Nanobody variants against a bacterial DUF2283 domain-containing protein

Target sequence: MAQIKVFYEPETELLTIFWQSPRPNQIATELGNDIILFKDGDTNEPIGIEVLSYRPGDDRISGISLELGQQNLVKT

Starting nanobody (VHH): DVQLVESGGGLVQPGGSLRLSCAASGFTLSDYGMGWFRQAPGKEREFIGAISRIDGLKFYAVSEWGRFTISRDNSKNTLYLQMNSLRPEDTAVYYCAASTSNSATRVKLVDYWGQGTLVTVSS

The predicted pose of the binder on its target:
């Protein structure tokens, strides 16, 4: 099962999604609508995106749910 | 105050190399997404490359892929751009950029700009 990594910076409203592991060196190409595509520099394979000014309900990225892990409090 | 000061620009022959420096003051460079942009006369400011704040990942525009290398030296609080195989089309004012976001890949993301350093590639 492939792992998708999603990072969101609330203060800057920057959403980053990688569906392959980030590379040390990457190509960043603008796709329009404030979306940047990340590609492997050698294979040109798309590996992730960066979305500016992302807020909940944004139509540019529909169908993605972000769940934050909940910390269970354990009394001992 | 936050300041970014570029240096290392100048006149160079086609096929030559230059290394640009960007000295940061008033903040710790590793706390910001850092990047390089350029602006040729009559054109919009263009993304060249960036180093992400958190993981130090490097991002490059496809137009100069393989020719330019972005790096930073945190002990000197300085960002670098190594430019090789320079072409006349690379003639522009080069700007250092800092962003509070993870990366400085877009003009819109940039919070602080340097004054710029002119690079002229001419035969």
């Amino acid at each position: 099962m492939a792992q998708i990594k999603v990072f969101y910076e609330p203060e800057t409203e920057l959403l980053t999604i990688f569906w392959q592991s980030p590379r040390p060196n990457q190509i960043a190409t603008e796709l329009g609508n404030d979306i940047i595509l990340f590609k492997d520099g050698d294979t040109n394979e798309p590996i992730g995106i960066e979305v500016l000014s992302y807020r909940p309900g944004d139509d540019r990225i529909s169908g993605i749910s972000l769940e934050l892990g909940q910390q269970n409090l354990v009394k001992t | 105050d936050v300041q970014l000061v570029e240096s290392g620009g100048g006149l160079v022959q086609p096929g030559g190399s230059l290394r640009l420096s960007c000295a940061a003051s008033g903040f710790t460079l590793s706390d910001y997404g850092m990047g390089w942009f350029r602006q040729a006369p009559g054109k919009e400011r263009e993304f060249i490359g960036a180093i992400s704040r958190i993981d130090g990942l490097k991002f490059y525009a496809v137009s100069e892929w393989g020719r330019f290398t972005i790096s930073r030296d945190n002990s000197k609080n300085t960002l670098y751009l190594q430019m090789n195989s320079l072409r006349p089309e690379d003639t522009a004012v080069y700007y250092c950029a800092a962003s509070t976001s993870n990366s400085a890949t877009r003009v819109k993301l940039v919070d602080y700009w340097g004054q710029g350093t002119l690079v002229t590639v001419s035969s």

The site consists mostly of target strands. Binder K58 and Y60 pair backbone to backbone with target P24, Q26 and A28, while framework residues F47, V62 and W65 pack alongside. CDR3 meets hydrophobic target residues, including L14 and L52, and the acidic E9, E30, D34 and E50.

All structures and binding outcomes here are computed predictions, not measurements. Numbering is sequential along each chain, without an antibody scheme. Every replacement is made in the current lead, the best binder design so far.

Trial 1. Problem: Binder S103, in CDR3, hydrogen-bonds to target E50. What does S103→Q do? Solution: It outperforms the start in silico and becomes the current lead. Q103 only grazes target L14, T16, F38 and E50, so its contacts do not readily explain the gain.

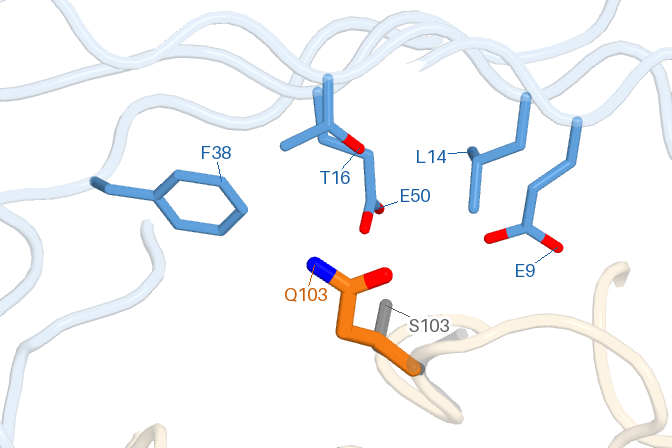
S103→Q, with the old side chain gray, the new one orange, and target E9, L14, T16, F38 and E50 blue. The close-ups each come from a single predicted structure, whose polar contacts are dashed; the text follows the consensus of the predictions, so the two can differ.

Trial 2. Problem: F59, in CDR2, rests against target Q26, A28 and F38. Binder R106, in CDR3, contacts target I36 and L52 and forms salt bridges with E30 and D34. How does F59→W + R106→Q fare? Solution: The pair underperforms badly in silico, with no reliable complex predicted. The larger ring or the lost charge could be responsible.

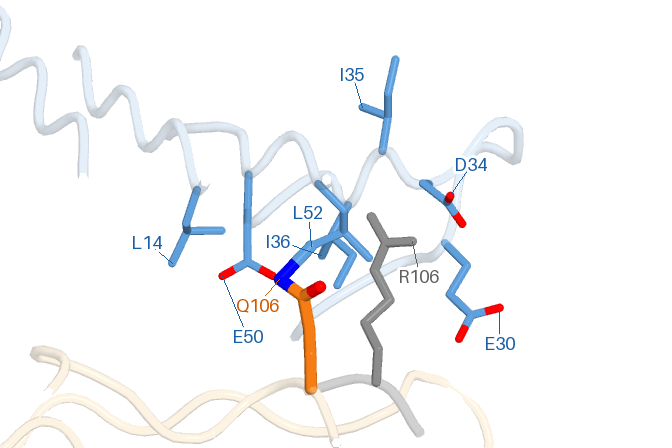
R106→Q beside target E30, D34, I36 and L52.

Trial 3. Problem: T100, in CDR3, just brushes target E9 and T12. What follows from T100→Y? Solution: In silico, the variant greatly underperforms the current lead. Its placement is uncertain, but a position with so little contact may still lack room for an aromatic ring.

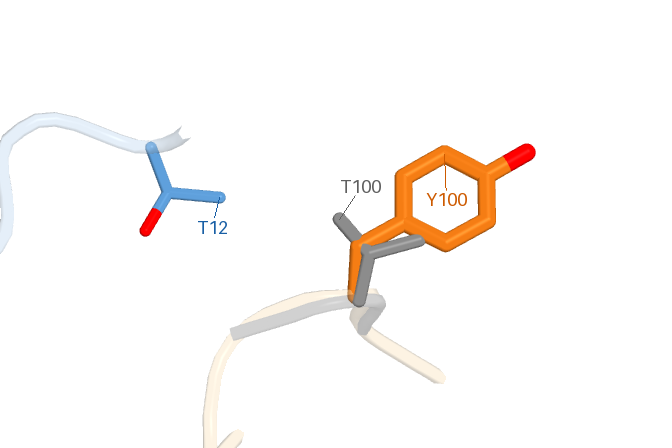
T100→Y, overlaid on the current lead's pose, near target T12.

Trial 4. Problem: In CDR3, N102 makes a backbone hydrogen bond to target E9, and binder T105 hydrogen-bonds to target E50. What comes of N102→H + T105→N? Solution: It underperforms by a wide margin in silico and has no dependable pose. Both residues stay polar, so altered shape may be the trouble, at either position.

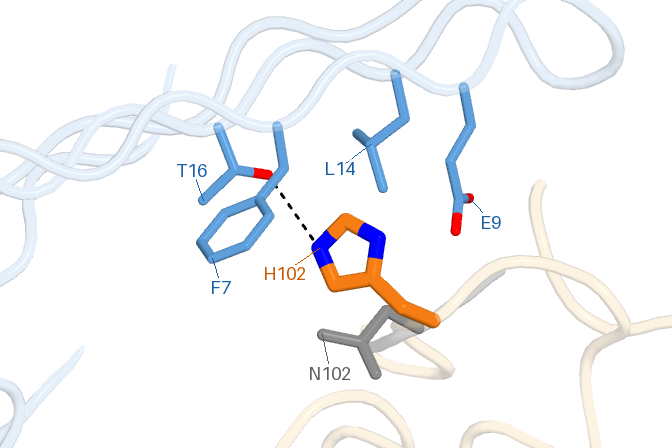
N102→H with target F7, E9, L14 and T16.

Trial 5. Problem: S101, in CDR3, sits against target T12. How does S101→N compare? Solution: It underperforms in silico. N101 keeps that contact and adds a hydrogen bond to T12, but binder F47 loses its packing against target A28. The larger side chain may shift the nanobody, costing more than the bond returns.

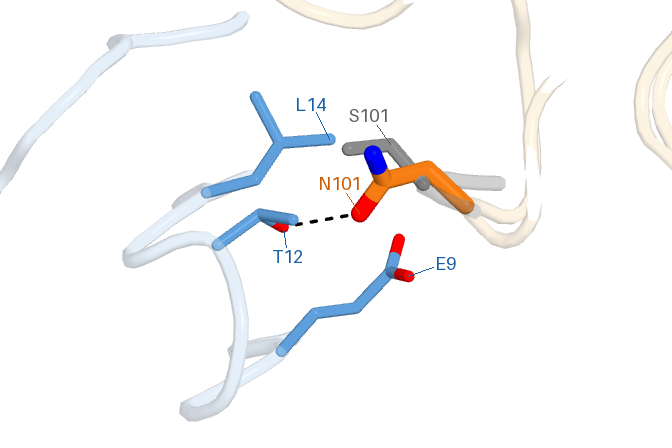
S101→N near target E9, T12 and L14.

Trial 6. Problem: Binder N102 and T105 hydrogen-bond to target E9 and E50, respectively. What happens with N102→S + T105→A? Solution: This variant strongly underperforms in silico, and its contacts cannot be assigned. Alanine lacks threonine's hydroxyl, so losing the E50 bond is a plausible cause, though the serine may contribute.

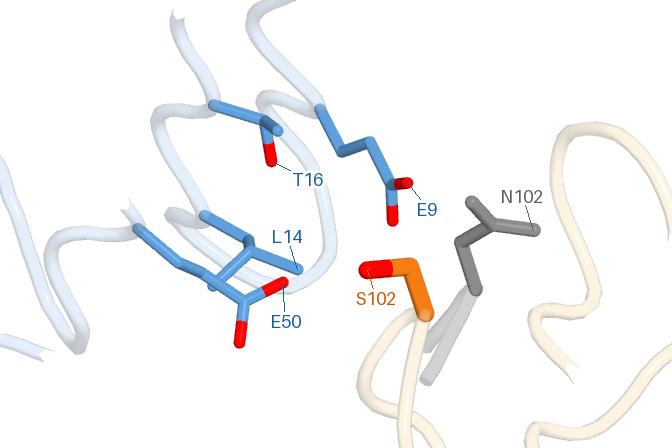
N102→S with target E9, L14, T16 and E50.

Trial 7. Problem: Binder Q103 lightly touches target L14, T16, F38 and E50. What does Q103→M change? Solution: It roughly ties the current lead in silico, and Q103 stays. Methionine packs against target F38, suggesting that this mixed patch accepts a long, flexible side chain, polar or not.

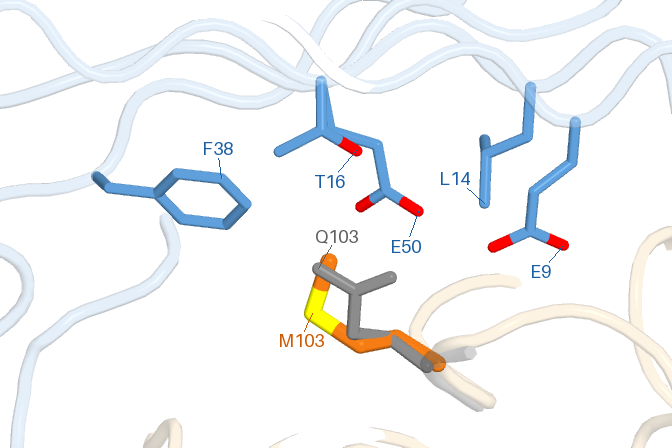
Q103→M among target L14, T16, F38 and E50.

Trial 8. Problem: K58, in CDR2, pairs with the backbone of target P24 and Q26 and leans on N25. Binder L109, in CDR3, contacts target L52. How does K58→I + L109→Y do? Solution: It underperforms severely in silico, leaving no trustworthy pose. Branched isoleucine might disturb the backbone pairing, or tyrosine might crowd L52.

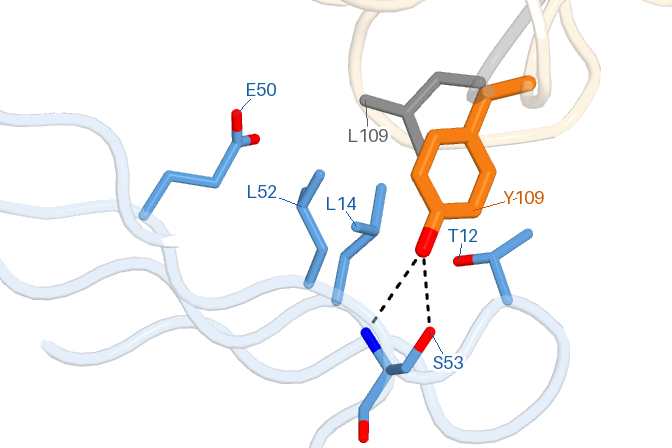
L109→Y beside target L14, E50 and L52.

Trial 9. Problem: With binder L109 lying against target L52, what is the effect of L109→N? Solution: The two designs are about level in silico, and leucine is kept. Asparagine also packs against L52, so similar size may matter more here than hydrophobicity.

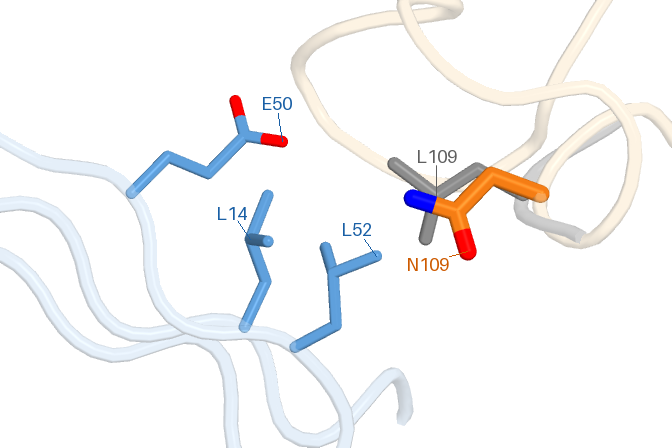
L109→N with target L14, E50 and L52.

Trial 10. Problem: The ring of binder F59 meets target Q26, A28 and F38. How does F59→A fare? Solution: The alanine variant heavily underperforms in silico. No convincing complex emerges, probably because removing the ring leaves a hydrophobic gap beside the paired backbones.

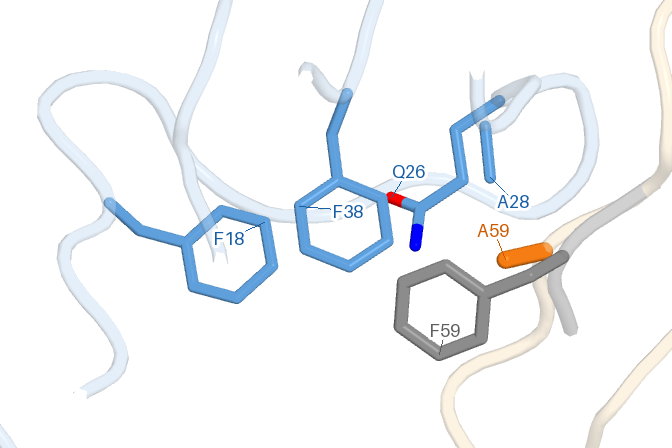
F59→A facing target F18, Q26, A28 and F38.

Trial 11. Problem: Binder S101 touches target T12. What results from S101→E? Solution: In silico it underperforms sharply, with no settled pose. Glutamate adds bulk and brings negative charge near target E9, and either could be costly.

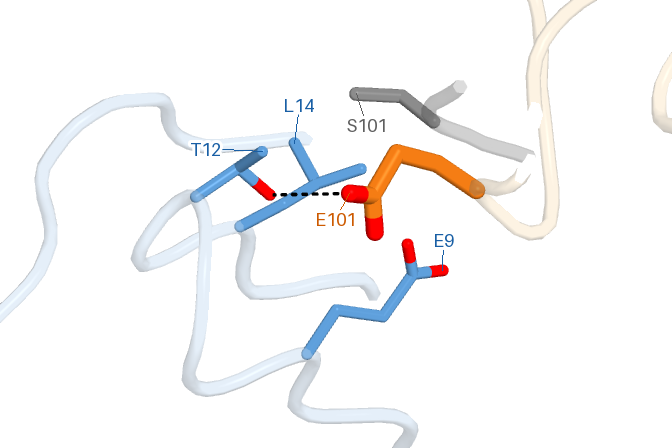
S101→E near target E9, T12 and L14.

Trial 12. Problem: Binder L109 packs against target L52. What does L109→Y do alone? Solution: It greatly underperforms in silico and cannot be placed reliably. Tyrosine thus suffices for a loss like that of trial 8, probably through crowding, while the effect of K58→I remains unknown.

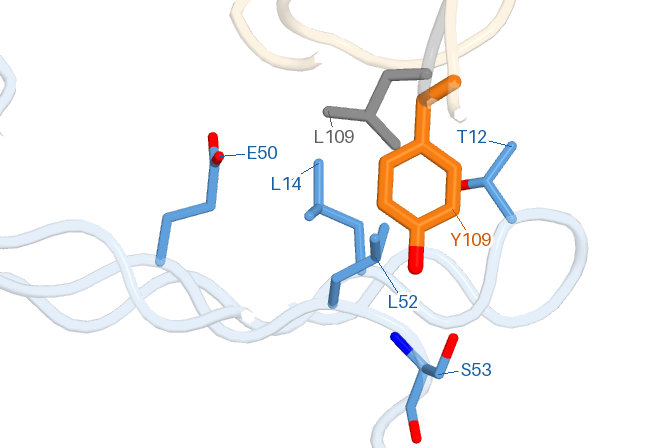
L109→Y, overlaid on the current lead's pose, with target L14, E50 and L52.

Trial 13. Problem: K108, in CDR3, forms a salt bridge with target D34 and lies along L52. How does K108→V compare? Solution: Valine underperforms by a large margin in silico. The pose is unresolved, but a short, neutral side chain cannot form the salt bridge and may not reach L52.

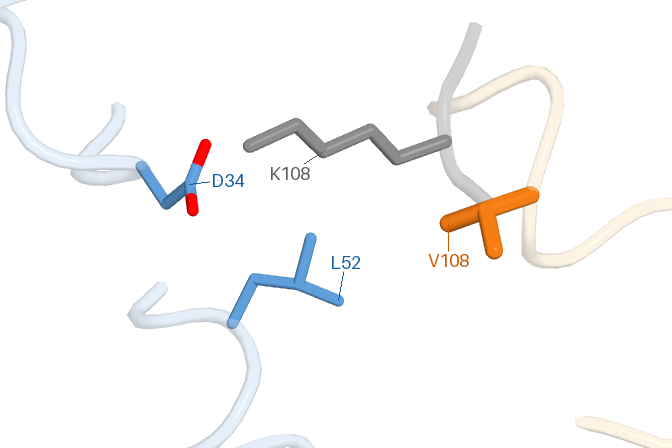
K108→V beside target D34 and L52.

Trial 14. Problem: R53, in CDR2, only skims target E9 in the current lead. Binder R106 bridges to target E30 and D34 and contacts I36 and L52. What does R53→K + R106→K do? Solution: It far outperforms the current lead in silico and takes its place. K53 has no steady target contact, while K106 keeps both salt bridges and L52 but leaves I36. Binder K58 gains a backbone hydrogen bond to target Q26, and binder L109 gains packing against target L14. Slimmer cations may let the interface settle, though neither replacement can be credited alone.

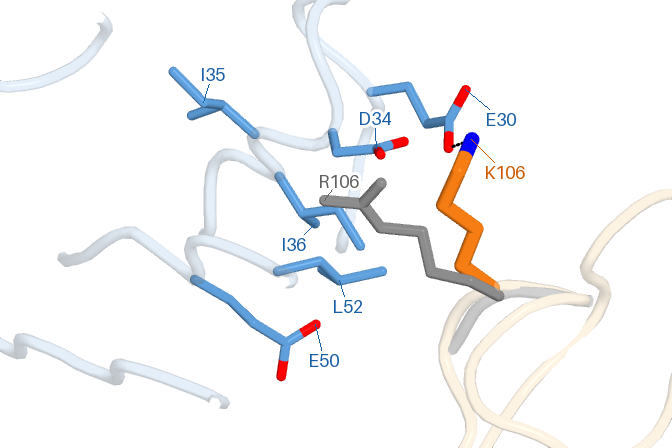
R106→K with target E30, D34, I36 and L52.

Trial 15. Problem: L57, in CDR2, rests on target P22, and binder S101 on target T12. What follows from L57→M + S101→T? Solution: The combination underperforms badly in silico, without a credible pose. Threonine fits the pattern of larger residues faring poorly at binder position 101, but methionine may share the blame.

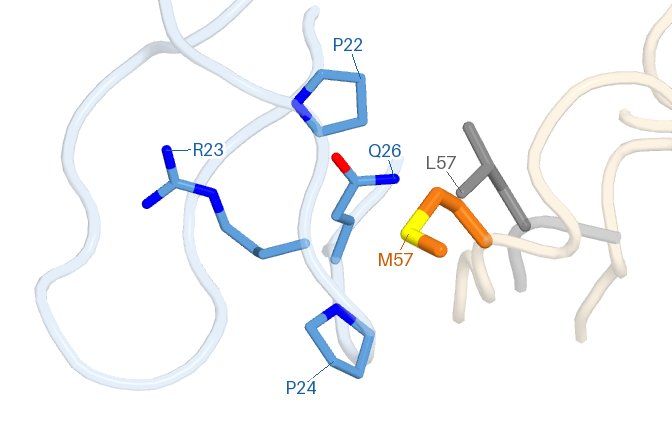
L57→M near target P22, R23, P24 and Q26.

Trial 16. Problem: Binder N102 has its backbone hydrogen bond to target E9, while binder K106 bridges to target E30 and D34 and touches L52. How does N102→R + K106→S fare? Solution: It outperforms the current lead in silico, and both replacements are kept. R102 retains the backbone bond and packs against target F7 and E9. S106 makes only a hydrogen bond to target E30. The new packing may outweigh the lost salt bridges, though neither replacement is tested separately.

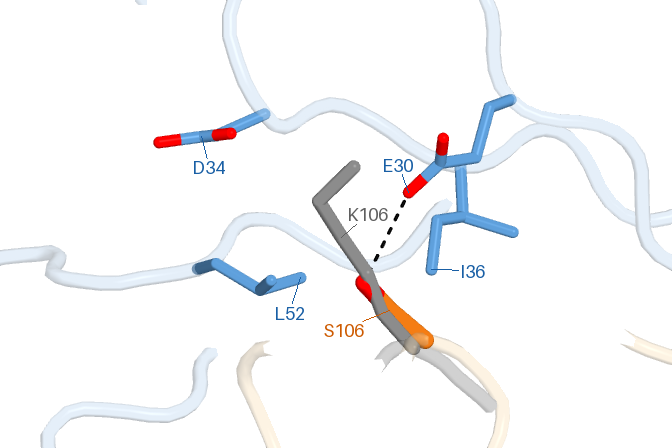
K106→S with target E30, D34, I36 and L52.

The best design comes from trial 16 and far outperforms the start in silico. Relative to the start, it carries R53→K + N102→R + S103→Q + R106→S.

Final sequence: DVQLVESGGGLVQPGGSLRLSCAASGFTLSDYGMGWFRQAPGKEREFIGAISKIDGLKFYAVSEWGRFTISRDNSKNTLYLQMNSLRPEDTAVYYCAASTSRQATSVKLVDYWGQGTLVTVSS

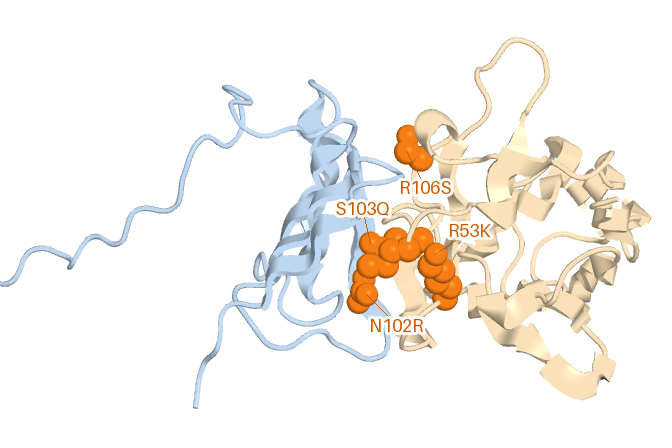
The final complex, with the target pale blue, the binder pale orange, and side chains that differ from the start as orange spheres.

Against this target, the predictions favor backbone pairing through binder K58 and Y60, flanked by hydrophobic packing. In the final model, binder F59 covers target F18, Q26, A28 and F38, while binder V62 and W65, neither varied, meet target I27.

In CDR3, they favor a small S101, a long glutamine or methionine at 103, K108 reaching target D34, and a medium-sized leucine or asparagine at 109. Binder Q103 and T105 both hydrogen-bond to target E50. Binder K53, R102 and S106 are supported only by paired replacements, and salt bridges from position 106 appear dispensable when R102 is present.

The predictions disfavor alanine at binder position 59, tyrosine at 100 or 109, larger residues at 101, and valine at 108.